Reading a Nanobody Interface Through Its Substitutions: A Death-on-Curing Family Toxin as Target

The target is a type II toxin-antitoxin system death-on-curing family toxin from Oerskovia, and the binder is a nanobody.

Target sequence: MTRYVTLTEAMAVVDRNSWHVRDLGLLDSVCQRPRARMYDVELYEGLDLKAATIMDSANRLHPLHDGNKRLSLILVHVFYALNGRRLVGDQIEMADFVIEVADTHLPLEKMSEWLDAHTRERRG
Starting nanobody sequence: QVQLVESGGGLVQAGGSLRLSCAASGRTISDYIVGWFRQAPGKERDIVAAILNVAAPGYYADSVKGRFTISRDNAKNTVYLQMNSLKPEDTAVYYCNANNDFDGTRGEGQSWGQGTQVTVSS

The predicted pose of the binder on its target:
């Protein structure tokens, strides 16, 4: 069963980094999108596509006054950790990816492919 | 319970356009995830597009991306499906669905419309 980042957990990340929420409703939207369902259809199937929605939404909606790119990456790290995975790669590689997502609105499918290539199962 | 009425279907030539409407009554449609499904004869009902009840880009099935656009007009309590560049494969009955059950722990909060026929000729 997939575990999701809650608004409370997202606010803890925000507070720990001394960031300032611009719109709490938009931050809630970032947290809720990965679990969206329509009738009997889960709209975003699989951990990588769900993570892509988090990163896309945080960078598209700008729930914070500043730090949305960093927020998106931290929330994706948290999301994977909740689900027994870890995001791997160096800081430059991760930063370049987030910048591309924010600047080009990279399609979710392309984001999912990148994330699949940069995640590993956590030692458990 | 929200009540839904679809309209805007019809016969159109390949390459043409149609706009479907899903008019809601009884409840405010903005509280729901609203989606369009379609069913061709002998096939299962498939999701086409959905608009979330939170701020987010619309969801689209791969077969319609770039050609269909879902939108919402809260003042008219209506959701639209703009269908461009129609193909014979798009021929189906199109159904509107509204759902406000995000995680499946709430009671059933979904409704279906009656359907509207779209026929795309070559």

Every structure and every outcome described here is computed; no binding has been measured.

Round 1 makes one substitution in the second binding loop (CDR2) of the starting design, which is the first parent sequence: alanine 50 to histidine. Residues are numbered straight along each chain, not by an antibody scheme. The binder's Ala50 rests its small side chain against the target's Met38. With histidine there, the nanobody is a much poorer predicted binder, and the parent sequence stays as it is. The model no longer settles on a reliable placement, so there are no new contacts to read. A plausible reason is size: the larger ring may not fit where a methyl group sat.

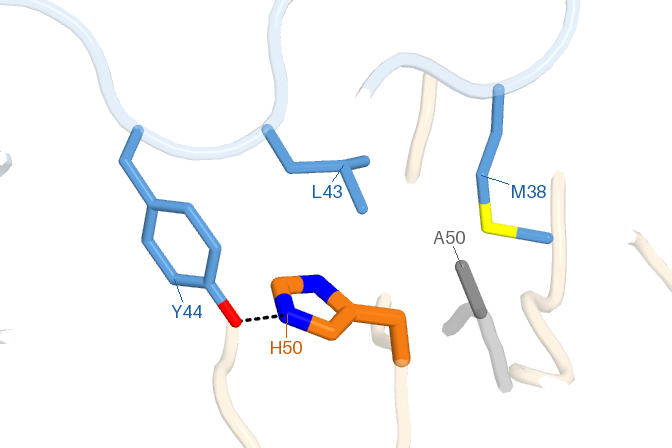
Close-up of alanine 50 to histidine, with the old side chain in gray, the new one in orange and target residues Met38, Leu43 and Tyr44 in blue. These views use one predicted model apiece and draw its polar contacts as dashes; a bond that most other predictions lack is treated as absent in the text.

Round 2 turns to the third loop (CDR3), with phenylalanine 102 to tyrosine. In the parent sequence, Phe102 only grazes two target arginines, Arg35 and Arg37. The predicted effect is negative, and phenylalanine is kept. Tyr102 brushes the same two arginines and also the target's Gln32, but none of these contacts is firm. Tyrosine adds a polar hydroxyl to the ring, and here that hydroxyl finds no hydrogen bond, which may be why it brings no benefit.

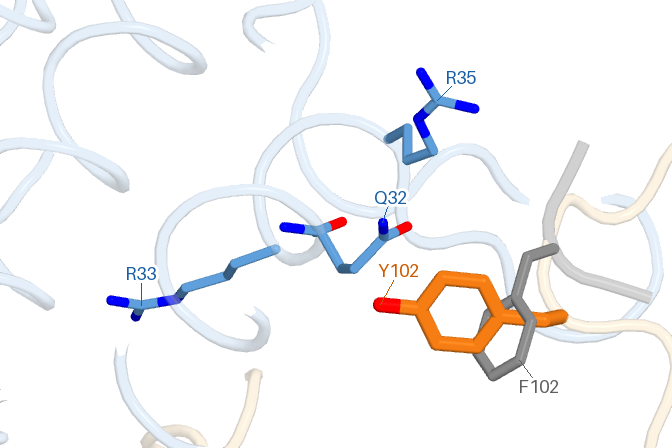
Close-up of phenylalanine 102 to tyrosine, with target residues Gln32, Arg33 and Arg35.

Round 3 pairs tyrosine 59 to arginine, at the end of CDR2, with glycine 104 to aspartate in CDR3. Tyr59 lies against the target's Leu43, while Gly104 has no lasting contact with the target. Together the two substitutions give a much poorer predicted binder, and neither is carried forward. The model offers no trustworthy pose for the pair. Arginine lacks the aromatic ring that covered Leu43, which may contribute, but the share owed to Asp104 can't be separated.

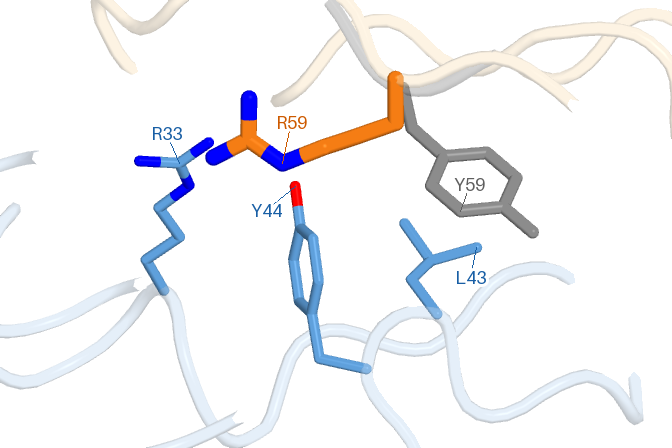
Close-up of tyrosine 59 to arginine, the variant laid onto the earlier design's pose, with target residues Arg33, Leu43 and Tyr44.

Round 4 is a single substitution in CDR2, proline 57 to arginine. Pro57 sits against two arginines of the target, Arg33 and Arg60. The predicted effect is strongly negative, so proline remains. No dependable placement survives the change. The likely reason is electrostatic: a positive side chain is brought up to two positive neighbors, where an uncharged proline could sit without repulsion.

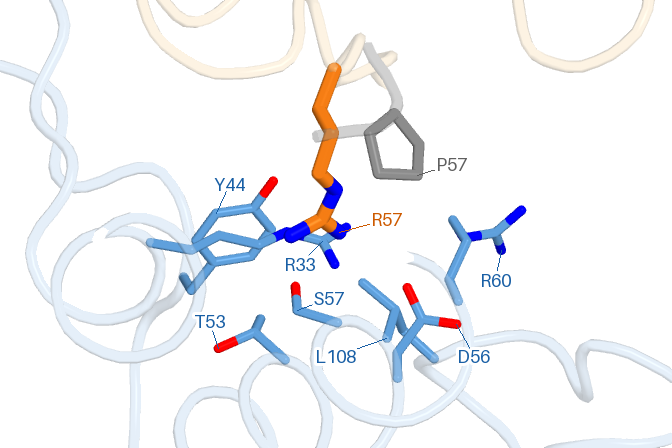
Close-up of proline 57 to arginine, the variant laid onto the earlier design's pose, with target residues including Arg33, Tyr44, Asp56, Ser57 and Arg60.

Round 5 combines glycine 35 to serine, in the first loop (CDR1), with aspartate 103 to serine in CDR3. Gly35 lightly touches the target's Met38, and Asp103 lightly touches its Arg35 and Arg37. The double variant is a much poorer predicted binder, and the parent sequence is unchanged. Once more the model can't place the nanobody with confidence. Serine adds a side chain where glycine has none, and that extra bulk may matter at position 35, though the result can't be divided between the two sites.

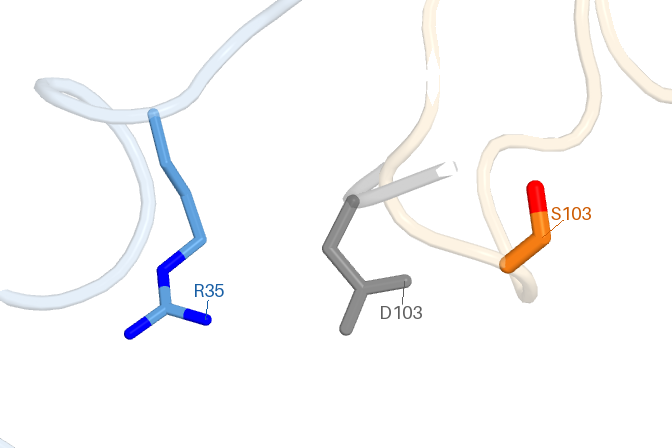
Close-up of aspartate 103 to serine, the variant laid onto the earlier design's pose, with target residue Arg35.

Round 6 brings back phenylalanine 102 to tyrosine, this time together with asparagine 99 to glutamine, also in CDR3. Asn99 grazes the target's Arg37, Met38 and Tyr39, and Phe102 still only grazes Arg35 and Arg37. Now the predicted effect is strongly positive, and both substitutions enter the parent sequence. The side chain of Gln99 hydrogen-bonds to the backbone of the target's Arg37 and lies against Met38. Tyr102 hydrogen-bonds to Ser29, nestles among Ser29, Gln32, Arg33 and Ala36, and pairs backbone to backbone with Arg37. Val54 also gains contact with Leu61, while Ala50, Leu52 and Pro57 each give up a contact. Since tyrosine 102 alone did not help in round 2, the gain depends on glutamine 99, whether by itself or in partnership; its longer side chain may simply reach further.

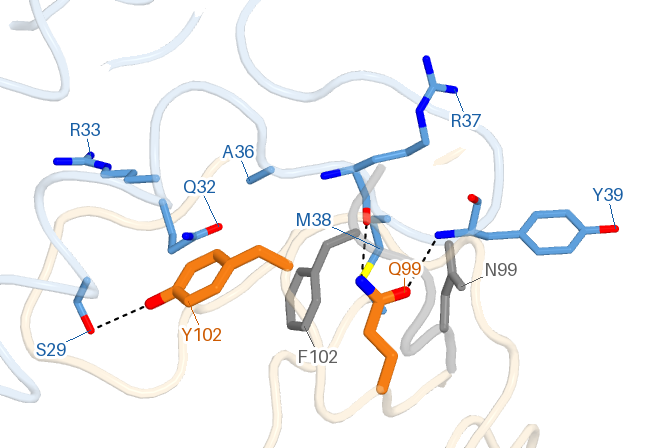
Close-up of asparagine 99 to glutamine and phenylalanine 102 to tyrosine, with target residues Ser29, Gln32, Arg33, Ala36, Arg37, Met38 and Tyr39.

Round 7 tries isoleucine 33 to arginine in CDR1 with tyrosine 59 to glutamine. The binder's Ile33 rests on the target's Met38, and Tyr59 on Leu43. The pair is a poorer predicted binder and is set aside. The new Arg33 of the nanobody hydrogen-bonds to the backbone of the target's Arg37, and Gln59 shifts to Tyr44. Ala50 picks up Leu43, but Pro57 loses Arg60, and Gln99 loses both its hydrogen bond to Arg37 and its contact with Met38. The new arginine seems to replace a polar contact that was already there, not add to it.

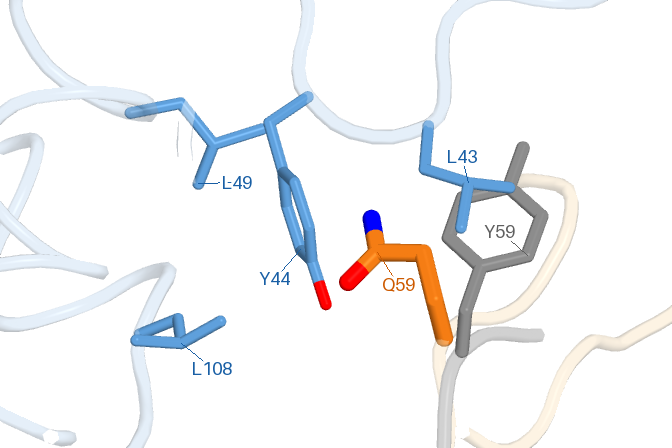
Close-up of tyrosine 59 to glutamine, with target residues Leu43, Tyr44, Leu49 and Leu108.

Round 8 stays in CDR3 with alanine 98 to tyrosine and aspartate 103 to glutamate. Ala98 touches the target's Met38 only lightly, and Asp103 does the same with Arg35 and Arg37. The predicted effect is strongly negative, and the parent sequence stands. Tyr98 reaches Met38 no more firmly than alanine did, despite its size. Glu103, by contrast, forms a salt bridge with the target's Arg35, which on its own would look favorable. The contacts therefore don't explain this result, and a new salt bridge is no guarantee of a better prediction.

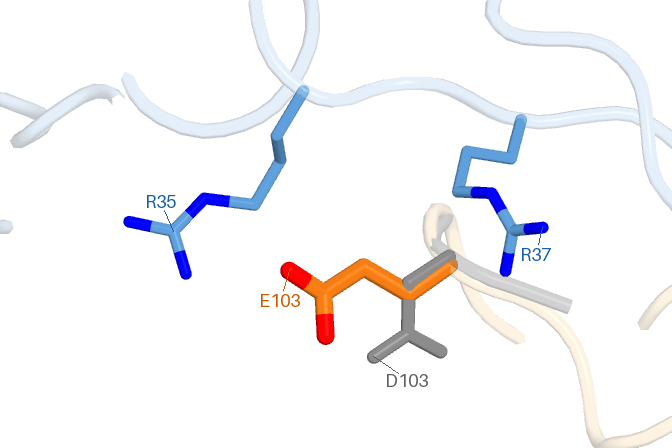
Close-up of aspartate 103 to glutamate, with target residues Arg35 and Arg37.

Round 9 returns to CDR2 with alanine 50 to leucine and tyrosine 59 to glycine. In the current parent sequence Ala50 brushes the target's Leu43, and Tyr59 lies firmly against that same leucine. The result is a much poorer predicted binder, and both original residues stay. The predicted pose is lost. Glycine has no side chain with which to cover Leu43, a likely part of the problem, but the leucine at position 50 came along with it and may share the blame.

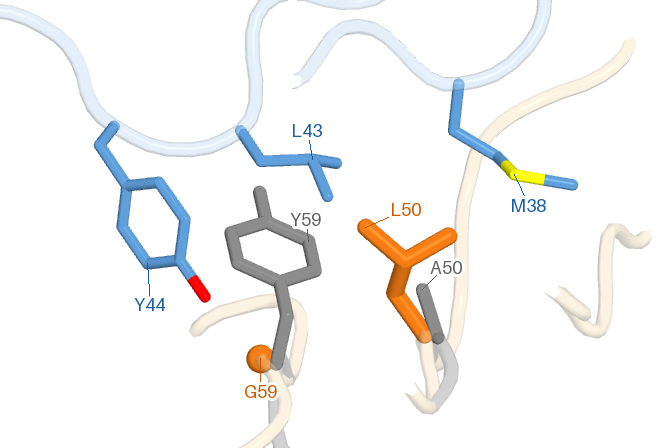
Close-up of alanine 50 to leucine and tyrosine 59 to glycine, the variant laid onto the earlier design's pose, with target residues Met38, Leu43 and Tyr44.

Round 10 joins isoleucine 33 to serine with alanine 56 to valine in CDR2. Ile33 rests on the target's Met38, and Ala56 just reaches Arg33 and Arg60. This double variant is a better predicted binder and becomes the parent sequence. Ser33 keeps only a light touch on Met38, while Ala50 regains its contact there. Val56 now lies against the target's Arg33 and Leu61. A larger nonpolar side chain suits a leucine neighbor, so valine is a reasonable source of the gain, but neither substitution has been tested alone.

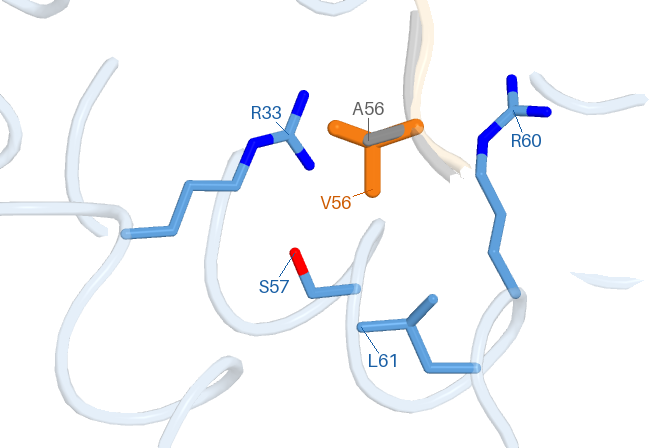
Close-up of alanine 56 to valine, with target residues Arg33, Ser57, Arg60 and Leu61.

Round 11 combines alanine 55 to leucine with tyrosine 102 to phenylalanine. Ala55 lightly touches the target's Arg60 and Leu61. Tyr102 hydrogen-bonds to Ser29, rests on Ser29 and Gln32, and pairs through its backbone with Arg37. The predicted effect is strongly negative, and neither substitution is kept. Leu55 makes only a light contact with Leu61. Phe102 keeps Gln32 and the backbone pairing but loses Ser29 entirely, as might be expected of a ring without a hydroxyl. How much leucine 55 adds to the loss is unknown.

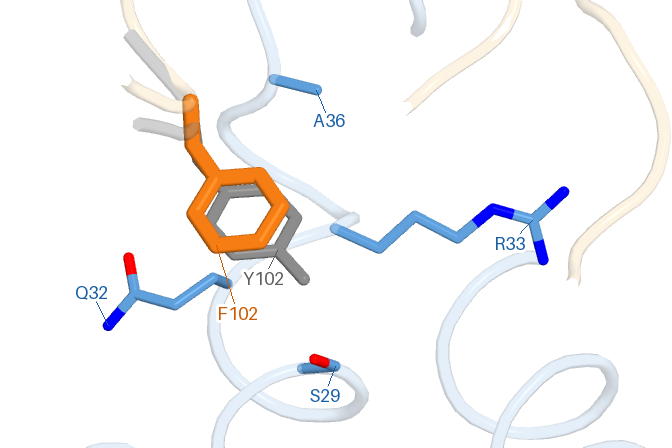
Close-up of tyrosine 102 to phenylalanine, with target residues Ser29, Gln32, Arg33 and Ala36.

Round 12 tests one position in CDR2, valine 54 to serine. Val54 lies against the target's Ser29 and Leu61. With serine the nanobody is a poorer predicted binder, and valine stays. Ser54 holds no steady contact with the target, and neighboring Leu52 lets go of Arg33. Serine is smaller and more polar than valine, so it is probably a weak match for Leu61.

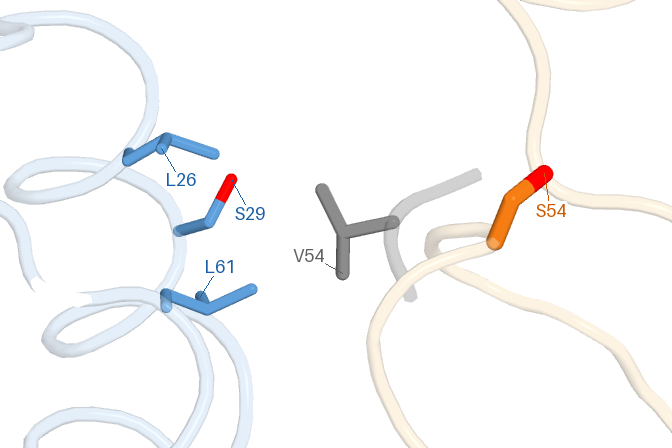
Close-up of valine 54 to serine, with target residues Leu26, Ser29 and Leu61.

Round 13 revisits CDR1 with serine 33 to phenylalanine. Ser33 makes only slight contact with the target's Met38. The predicted effect is positive, and phenylalanine 33 joins the parent sequence. Yet Phe33 itself touches Met38 just as slightly. The visible change is elsewhere, in CDR3, where Gly104 now pairs backbone to backbone with the target's Arg37. The contacts don't show how the ring at position 33 would bring this about, so the cause remains open.

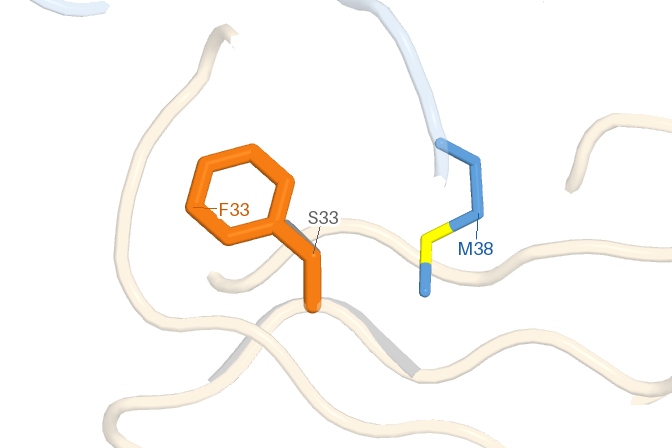
Close-up of serine 33 to phenylalanine, with target residue Met38.

Round 14 pairs phenylalanine 33 to methionine with valine 56 to glutamine. Phe33 grazes the target's Met38, and Val56 rests on Arg33 and Leu61. The double variant is a poorer predicted binder, so the parent sequence is retained. Met33 presses more firmly on Met38, Gln56 hydrogen-bonds to the target's Arg33 and Ser57 while still covering Arg33 and Leu61, and Val54 gains Leu26. Against this, the backbone pairing between Gly104 and Arg37 disappears. That loss may count, but the local contacts look richer and don't account for the outcome.

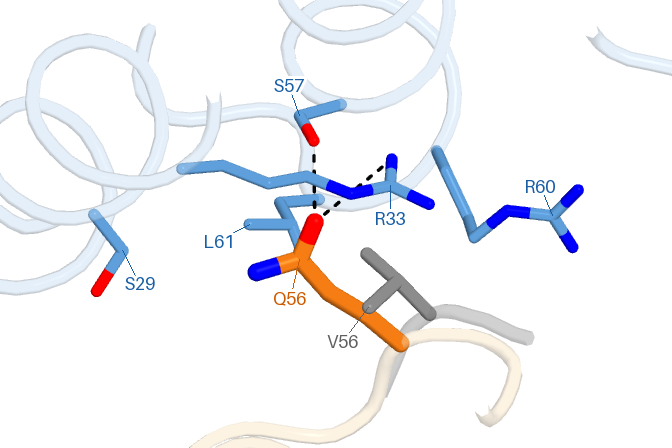
Close-up of valine 56 to glutamine, with target residues Ser29, Arg33, Ser57, Arg60 and Leu61.

Round 15 changes two neighbors in CDR2, alanine 55 to glutamate and valine 56 to tyrosine. Ala55 lightly touches the target's Arg60 and Leu61; Val56 lies on Arg33 and Leu61. The predicted effect is negative, and both are dropped. Position 55 now hydrogen-bonds to Arg60, but through its backbone, not through the new acidic group, and Glu55 also rests on Leu61. Tyr56 covers Arg33, Ser57 and Leu61 and hydrogen-bonds to Ser57. Meanwhile Val54 loses both Ser29 and Leu61, Leu52 trades Arg33 for Leu43, and the binder's Arg106 comes close to the target's Arg35, like charge to like. The larger side chains may be crowding out contacts that Val54 already made.

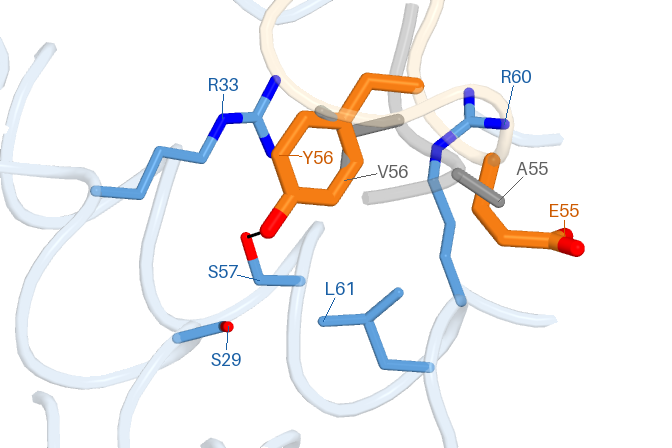
Close-up of alanine 55 to glutamate and valine 56 to tyrosine, with target residues Ser29, Arg33, Ser57, Arg60 and Leu61.

Round 16 makes two substitutions in CDR1, phenylalanine 33 to tyrosine and glycine 35 to phenylalanine. Both original residues touch the target's Met38 only lightly. The pair is a much poorer predicted binder and is not carried forward. The model finds no pose it can stand behind. A bulky ring in place of a glycine is the more obvious suspect, in keeping with the poor result for serine there, but tyrosine 33 can't be cleared.

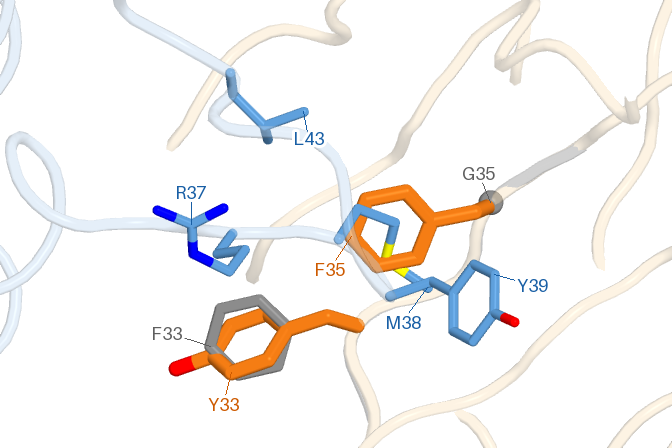
Close-up of phenylalanine 33 to tyrosine and glycine 35 to phenylalanine, the variant laid onto the earlier design's pose, with target residues Arg37, Met38, Tyr39 and Leu43.

The best design overall is therefore the parent sequence set in round 13. It differs from the starting nanobody by isoleucine 33 to phenylalanine, alanine 56 to valine, asparagine 99 to glutamine and phenylalanine 102 to tyrosine, and it is a much better predicted binder than the start.

Best design sequence: QVQLVESGGGLVQAGGSLRLSCAASGRTISDYFVGWFRQAPGKERDIVAAILNVAVPGYYADSVKGRFTISRDNAKNTVYLQMNSLKPEDTAVYYCNAQNDYDGTRGEGQSWGQGTQVTVSS

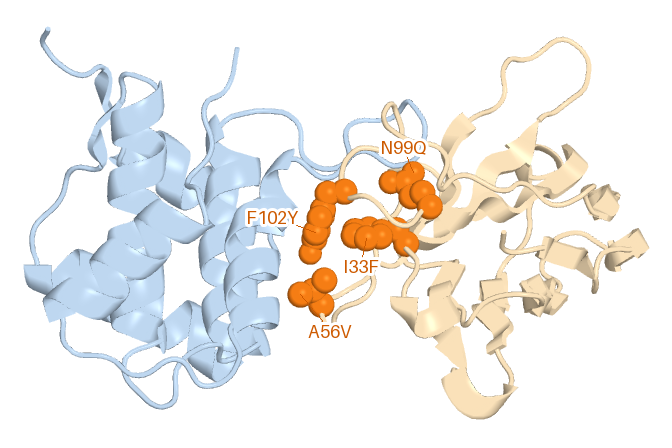
The whole final complex, with the target in pale blue, the binder in pale orange and the side chains that differ from the start as orange spheres.

What does this target want from a binder? In CDR3, the predictions favor glutamine at 99 together with tyrosine at 102. Glutamine offers a polar side chain to the backbone around the target's Arg37, and tyrosine offers a ring plus a hydroxyl for the neighborhood of Ser29 and Gln32. Tyrosine did not help without glutamine, so the two are best treated as a set. Gly104 adds a backbone pairing with Arg37.

In CDR2, the predictions favor modest nonpolar side chains facing Leu61: valine at 54, where serine alone did worse, and valine at 56, where glutamine and tyrosine did worse in combination with other changes. Position 50 is best left small, beside Met38. Position 59 favors tyrosine over Leu43; arginine, glutamine and glycine all fared worse, though always with a partner substitution. Proline suits 57, and arginine there should be avoided, because the target's Arg33 and Arg60 are close by.

In CDR1, glycine is the safer choice at 35. Phenylalanine at 33 is favored over serine, for reasons the contacts leave unclear. Leucine or glutamate at 55, tyrosine at 98 and changes to Asp103 all appeared in losing pairs, so the case against each is only suggestive.

The framework also contributes: Phe37 and Trp112 rest on Tyr39, Ile47 on Met38 and Val41, and Lys65 forms a salt bridge with Glu109. None of these was varied, so keeping them is a cautious choice, not a tested one. Above all, the predictions favor fitted nonpolar and aromatic contacts, with hydrogen bonds to the Arg37 strand, and they warn against bulk in tight places and positive charge beside the target's arginines.